The starting design is a 91-residue minibinder that lies against glucose-6-phosphate isomerase from Atribacterota, mainly through the binder's second and third helices.

Target sequence: MKEILKKRNLLEAEAETGNNTFSDILSKVDSNVVRDTLMLLRENESESGRIKVGYTTIYPQCFTRGHIHAPLEEVYFITSGKGIMEIEGEKFEAEAGDVVYIPFAKFHRTENPYHLPLSYVWITVKKEG

Starting binder: MSEEEKEKFKSRFKRIFEILKENKGKELSEEDKKEIKKLGNEMIEIAKKNRNLTLLLEIGYAAVMLIMKSSKGELDEEIGEKVLEELEKAM

Here is the predicted structure of the unmutated complex.
Amino acid sequence: MKEILKKRNLLEAEAETGNNTFSDILSKVDSNVVRDTLMLLRENESESGRIKVGYTTIYPQCFTRGHIHAPLEEVYFITSGKGIMEIEGEKFEAEAGDVVYIPFAKFHRTENPYHLPLSYVWITVKKEG
Amino acid sequence: MSEEEKEKFKSRFKRIFEILKENKGKELSEEDKKEIKKLGNEMIEIAKKNRNLTLLLEIGYAAVMLIMKSSKGELDEEIGEKVLEELEKAM
Repeated sequence: MKEILKKRNLLEAEAETGNNTFSDILSKVDSNVVRDTLMLLRENESESGRIKVGYTTIYPQCFTRGHIHAPLEEVYFITSGKGIMEIEGEKFEAEAGDVVYIPFAKFHRTENPYHLPLSYVWITVKKEG
Repeated sequence: MSEEEKEKFKSRFKRIFEILKENKGKELSEEDKKEIKKLGNEMIEIAKKNRNLTLLLEIGYAAVMLIMKSSKGELDEEIGEKVLEELEKAM
């Protein structure tokens, strides 16, 4: 049984795969899907088991492939840079200071066509039941 | 950061840069990947020891820039100097 988390700083966070090293980045370079994700709160570290929190950086000229994740809703808070968000076919720009809300079961994709990194904290909340 | 820590950080960066430059346009050997990982982890640990979040995040950006430019055969001294300059600003 994992201990319930009280606090984690980004300096202490691990990469999504448990590695935070150049080798993770090397494995991603060939696909034009180049991002870093640091885990701040894993589901088994919360009381409900329904909340996950991470920090993602999408590098210049890179993008996510896009996906649907039911039964999750998701919130981004953009901390640095700007990018293009796509949610269910609608595209819009997001920049530092913005909150982006992704409803349950919606396709979403993030693209950074600019010259600076796009970074954001994200929170997923699993539907109860 | 002490001057000693800055020099250790820069020496690891320089070694990573030389490995990537030497292999530009080619796939890296598993041995080279292991060395880059070790050196990069040492840079990361220096940033963490100093509680320097800005530097930690800049290491990630530096890694992507160098690796992408190397794989495309475009890595040169000018790129390496620019990347190091940005890292130094975070120190």

Binder Ile16, Ile36, Ile59 and Ala63 gather around target Phe22. Binder Leu53 and Leu56 meet target Leu11, and binder Arg51 forms a salt bridge with target Glu12. The structures and binding outcomes here are all predictions, with no affinity measurements behind them. Each variant mutates the baseline, the best binder so far.

## Variant 1

Q: What happens on changing valine 64 to alanine, in helix 3?

A: Predicted affinity is much higher, and this becomes the baseline. Valine touches target Ile25, Val34 and Tyr59; alanine keeps only Tyr59, while binder Met43 reaches target Phe22. Alanine may suit the helix better than valine, which branches next to the backbone.

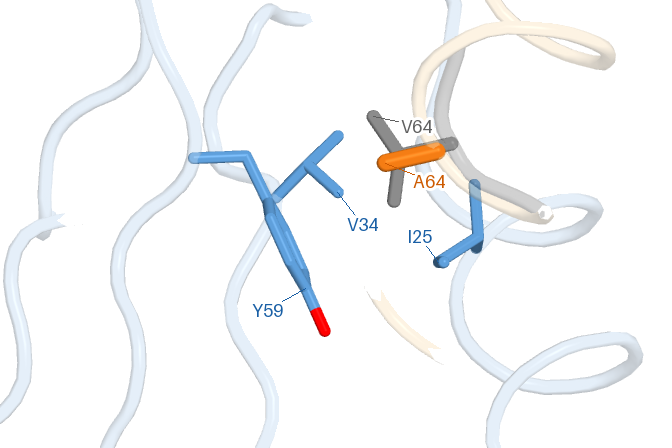
Valine 64 (gray) to alanine (orange), with target Ile25, Val34 and Tyr59 in blue. The close-ups each come from a single predicted structure, whose polar contacts are dashed; the text counts only contacts that most of the models share.

## Variant 2

Q: What about leucine 53 to isoleucine, also in helix 3, with alanine 64 to valine?

A: The predicted loss is large. Position 53 keeps target Leu11 but loses Leu10, and valine regains target Ile25. Undoing the previous mutation probably contributes.

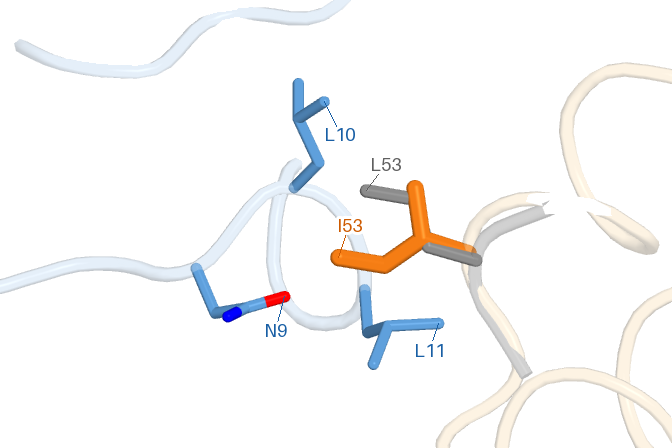
Leucine 53 to isoleucine, with target Asn9, Leu10 and Leu11.

## Variant 3

Q: How does arginine 51 to leucine, in a loop, fare with methionine 68 to tryptophan, in helix 3?

A: Predicted affinity is much lower. Leucine cannot keep the salt bridge to target Glu12, and bulky tryptophan trades target Val29 and Cys62 for Gln61 and His115. Either could be responsible.

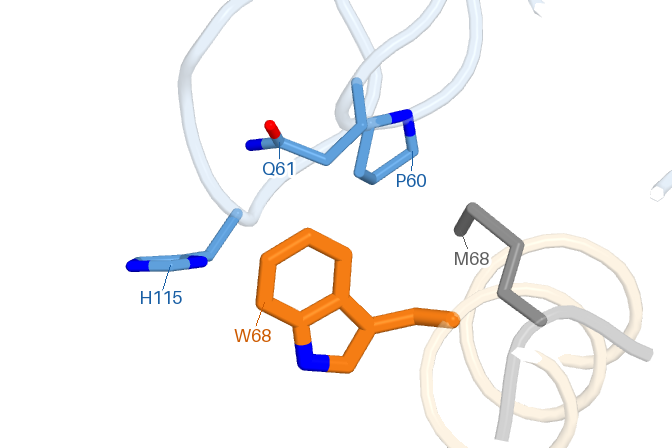
Methionine 68 to tryptophan near target Gln61 and His115, with the old binder overlaid on the new pose.

## Variant 4

Q: What follows from lysine 37 to isoleucine, in helix 2, and glycine 60 to lysine, in helix 3?

A: There is a predicted gain, and both are kept. Lys37 offered a backbone hydrogen bond to target Asn20; isoleucine rests against Phe22, Ser23 and Leu26. Gly60 had a backbone hydrogen bond to target Tyr59; lysine hydrogen-bonds to Thr21, touches Leu38 and pairs with negatively charged Asp36. Both packing and charge may help.

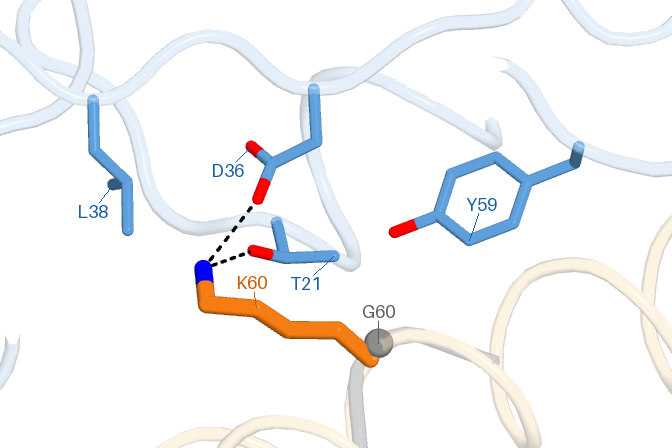
Glycine 60 to lysine, with target Thr21, Asp36, Leu38 and Tyr59.

## Variant 5

Q: What do leucine 57 to phenylalanine and methionine 68 to phenylalanine do in helix 3?

A: Predicted affinity is higher, so both join the baseline. Position 57, previously without a consistent partner, reaches target Leu10 and Tyr55. Position 68 keeps target Cys62 and exchanges Val34 for Ile25 and Val29. The rings plausibly cover these hydrophobic patches better, though their separate shares are unknown.

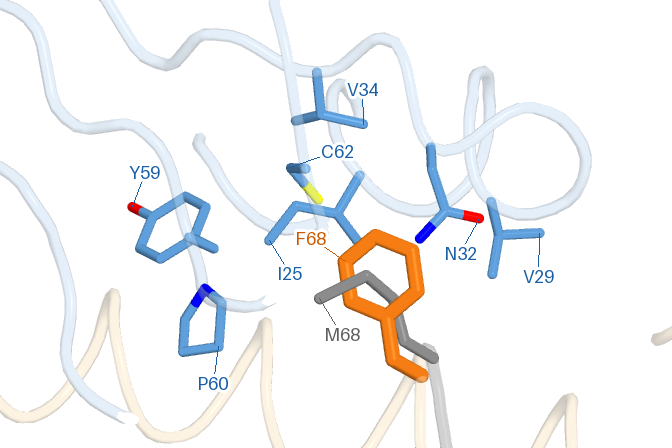
Methionine 68 to phenylalanine, with target Ile25, Val29, Val34 and Cys62.

## Variant 6

Q: What is the effect of isoleucine 16 to leucine, in helix 1?

A: It brings a large predicted loss. Either side chain touches target Phe22, but binder Ile36, Ile44 and Leu56 each lose a contact. The altered branching may disturb packing around the ring.

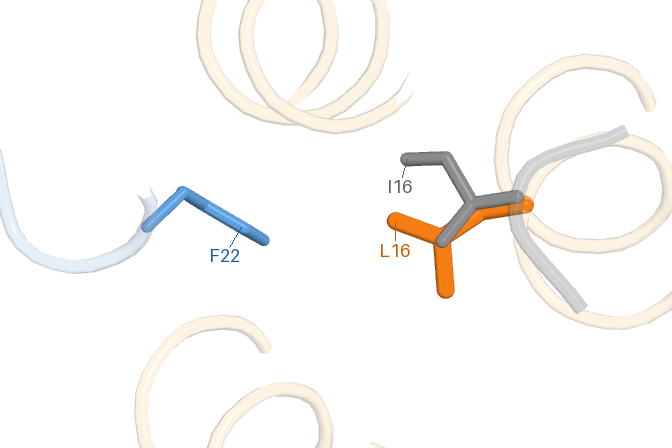
Isoleucine 16 to leucine, with target Phe22.

## Variant 7

Q: How does alanine 63 to serine, in helix 3, turn out?

A: Predicted affinity is far lower. Serine still meets target Phe22, so the contacts explain little. Burying a polar hydroxyl against a hydrophobic ring may be the cost.

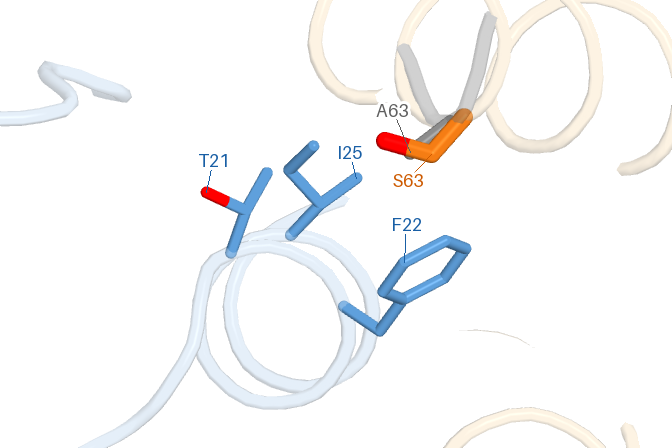
Alanine 63 to serine, with target Thr21, Phe22 and Ile25.

## Variant 8

Q: And isoleucine 44 to valine, in helix 2?

A: A large predicted loss follows. Isoleucine reaches target Asn20 and Phe22, whereas valine, one carbon smaller, holds neither. Reach seems to matter here.

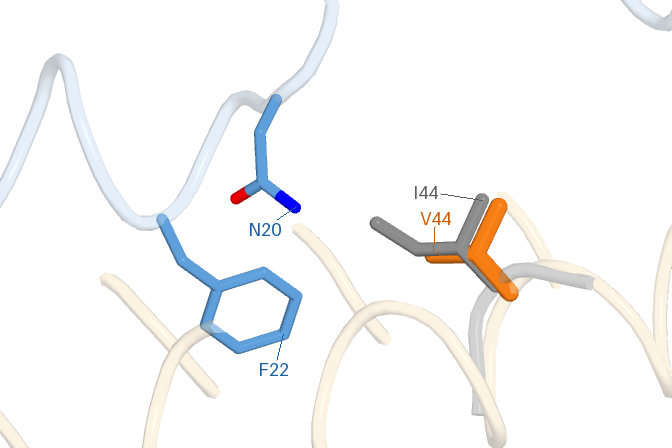
Isoleucine 44 to valine, with target Asn20 and Phe22.

## Variant 9

Q: What happens on returning isoleucine 37 to lysine and lysine 60 to glycine?

A: Predicted affinity is much lower. Position 37 keeps only target Ser23, and glycine gives up the bonds to target Thr21 and Asp36. This agrees with variant 4, again without separating the mutations.

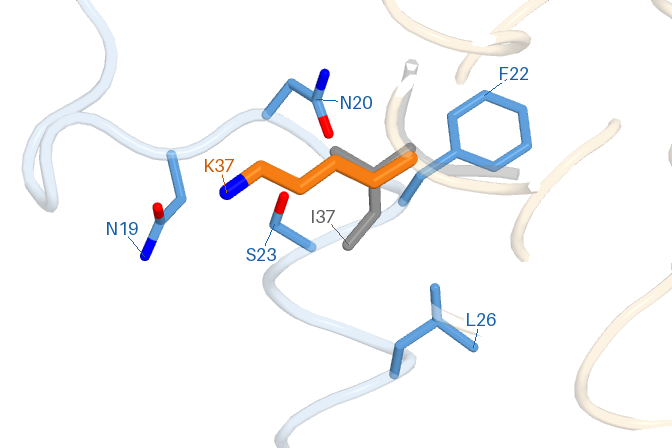
Isoleucine 37 to lysine, with target Asn20, Phe22, Ser23 and Leu26.

## Variant 10

Q: What does phenylalanine 68 to valine do?

A: It causes a large predicted loss. The ring spans target Ile25, Val29 and Cys62, while valine reaches only Val29, probably leaving the patch underfilled.

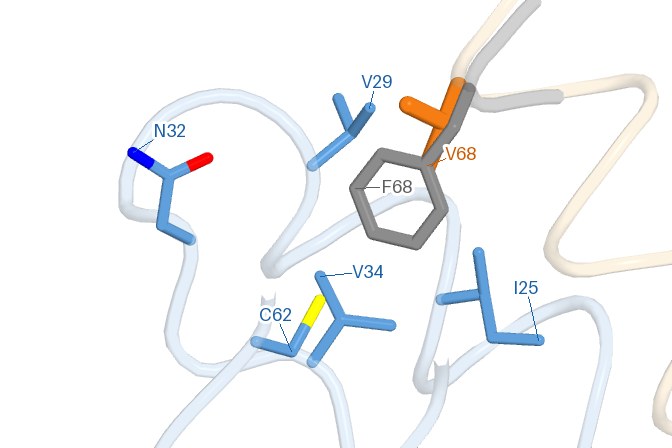
Phenylalanine 68 to valine, with target Ile25, Val29 and Cys62.

## Variant 11

Q: How does lysine 60 to tyrosine compare with the baseline?

A: Its predicted affinity is far lower. Tyrosine still touches target Thr21 but loses the hydrogen bond to it, the Tyr59 contact and the Asp36 salt bridge. A neutral ring apparently cannot replace the charged amine.

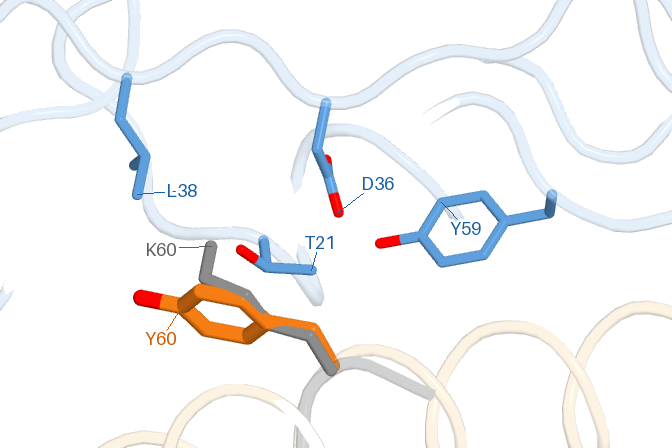
Lysine 60 to tyrosine, with target Thr21, Asp36 and Tyr59.

## Variant 12

Q: What comes of isoleucine 37 to leucine with arginine 51 to alanine?

A: Together they give a large predicted loss. Leucine misses target Phe22 and Leu26, while alanine only grazes target Leu11 and cannot pair with Glu12. Either patch could account for it.

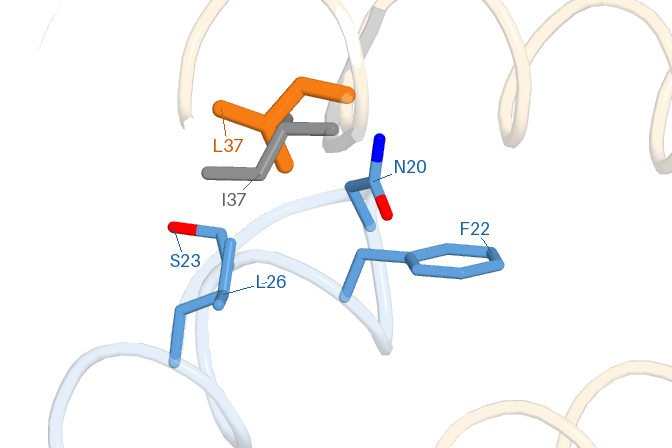
Isoleucine 37 to leucine, with target Asn20, Phe22, Ser23 and Leu26.

## Variant 13

Q: What about alanine 64 to tyrosine?

A: Predicted affinity is essentially unchanged, and the baseline keeps alanine. Tyrosine retains target Tyr59 and adds Ile25, Cys62 and Pro60, hydrogen-bonding to the proline's backbone. However, binder Phe68 loses target Ile25 and Cys62, so the changes may cancel. Since a large ring fits, size alone is unlikely to explain valine's result here.

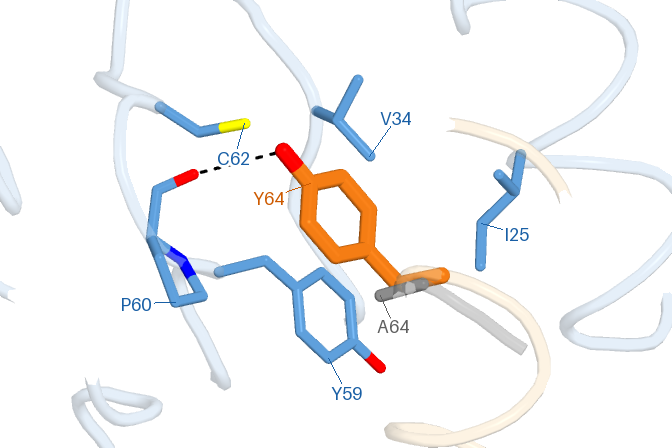
Alanine 64 to tyrosine, with target Ile25, Tyr59, Pro60 and Cys62.

## Variant 14

Q: How do isoleucine 37 to glutamine and alanine 63 to leucine fare?

A: Predicted affinity is much lower. Polar glutamine only brushes isoleucine's former partners. Leucine still touches target Phe22, but binder Ile16 and Ile36 no longer do, which suggests crowding.

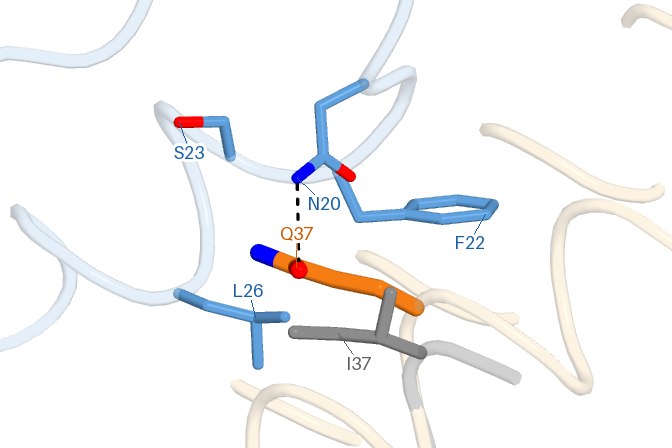
Isoleucine 37 to glutamine, with target Asn20, Phe22, Ser23 and Leu26.

## Variant 15

Q: What results from isoleucine 36 to leucine, in helix 2, with lysine 60 to aspartate?

A: The result is a large predicted loss. Position 36 slips away from target Phe22 and Leu26. Aspartate preserves the hydrogen bond to target Thr21 but puts a negative charge beside target Asp36, probably turning attraction into repulsion.

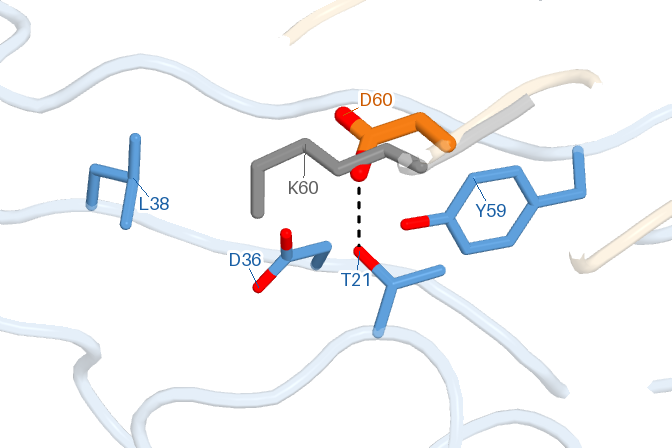
Lysine 60 to aspartate, with target Thr21, Asp36 and Tyr59.

## Variant 16

Q: And lysine 60 to glutamate with its neighbor, tyrosine 61 to arginine?

A: Predicted affinity is far lower. Glutamate hydrogen-bonds to target Thr57 but sits near the like charge of Asp36. Arginine loses tyrosine's packing against target Pro60 and Pro117 and its hydrogen bond to the His115 backbone. Both may contribute.

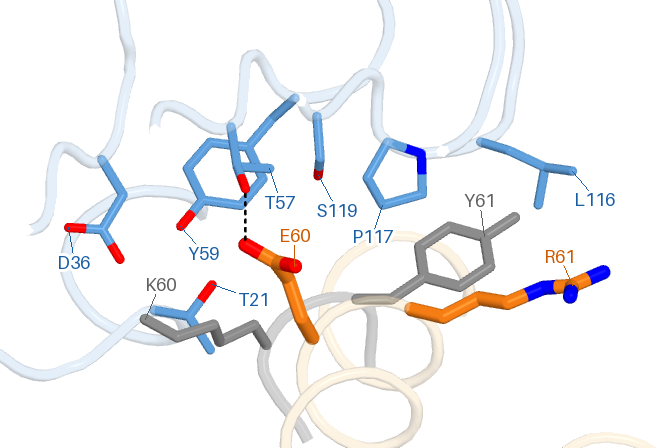
Lysine 60 to glutamate and tyrosine 61 to arginine, with target Asp36, Thr57, Leu116 and Pro117.

## Variant 17

Q: What do isoleucine 36 to serine and isoleucine 44 to phenylalanine do?

A: They produce a large predicted loss. Small, polar serine lets go of target Phe22 and Leu26. Phenylalanine keeps target Asn20 and Phe22 and adds Thr21, but binder Lys60 loses its hydrogen bond to that threonine, perhaps displaced by the ring.

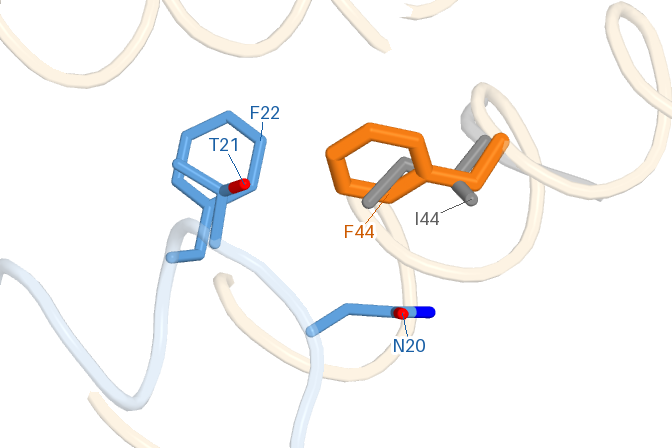
Isoleucine 44 to phenylalanine, with target Asn20, Thr21 and Phe22.

## Variant 18

Q: How does isoleucine 37 to valine fare with isoleucine 67 to arginine, in helix 3?

A: Predicted affinity is much lower. Valine keeps only target Ser23. Arginine hydrogen-bonds to target Asn32 and the backbones of Ile25, Lys28 and Ser31, but abandons Phe22, Leu26 and Val29, and the binder shifts position. The new polar bonds apparently do not repay the lost hydrophobic packing.

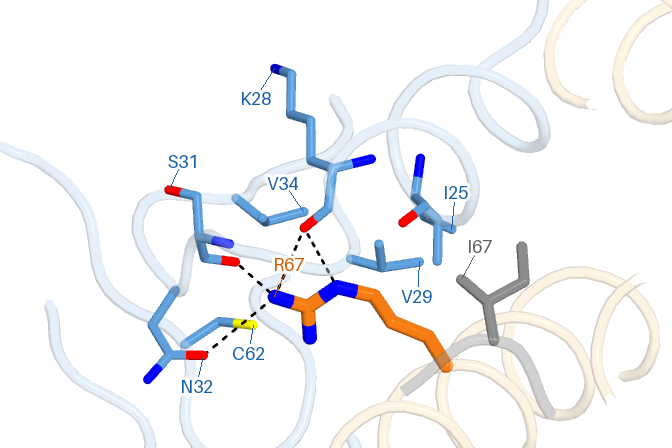
Isoleucine 67 to arginine, with target Ile25, Lys28, Val29, Ser31 and Asn32.

## What the target wants

The best design is variant 5, with much higher predicted affinity than the start and a confidently modelled interface. Its new residues are Ile37, Phe57, Lys60, Ala64 and Phe68.

Final binder: MSEEEKEKFKSRFKRIFEILKENKGKELSEEDKKEIIKLGNEMIEIAKKNRNLTLLFEIKYAAAMLIFKSSKGELDEEIGEKVLEELEKAM

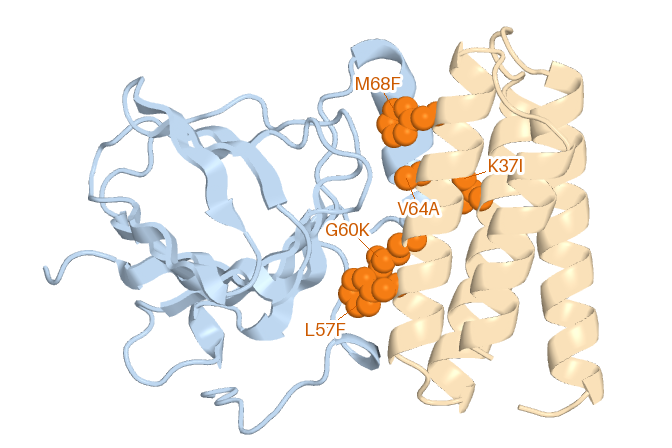
The final complex, with the target pale blue, the binder pale orange and side chains that differ from the start as orange spheres.

The predictions favor a closely fitted hydrophobic pocket around target Phe22, made of binder isoleucines 16, 36, 37, 44, 59 and 67 and a small Ala63. They also favor binder rings on the surrounding patches: Phe57 against target Leu10 and Tyr55, Tyr61 against target Pro60 and Pro117, and Phe68 across target Ile25, Val29 and Cys62. Binder leucines 53 and 56 cover target Leu11, and positive side chains at binder positions 60 and 51 complement target Asp36 and Glu12, respectively. Support for positions 36, 37, 51, 53, 57, 61 and 67 comes from combined mutations, and for 56 and 59 from contacts alone.

In the binder, the predictions favor avoiding valine at 64, where alanine suffices, smaller side chains at 44 and 68, a polar group at 63, and neutral or acidic replacements for Lys60. Around target Phe22, even exchanging isoleucine for leucine can bring a large predicted loss, so shape appears to matter as well as hydrophobicity.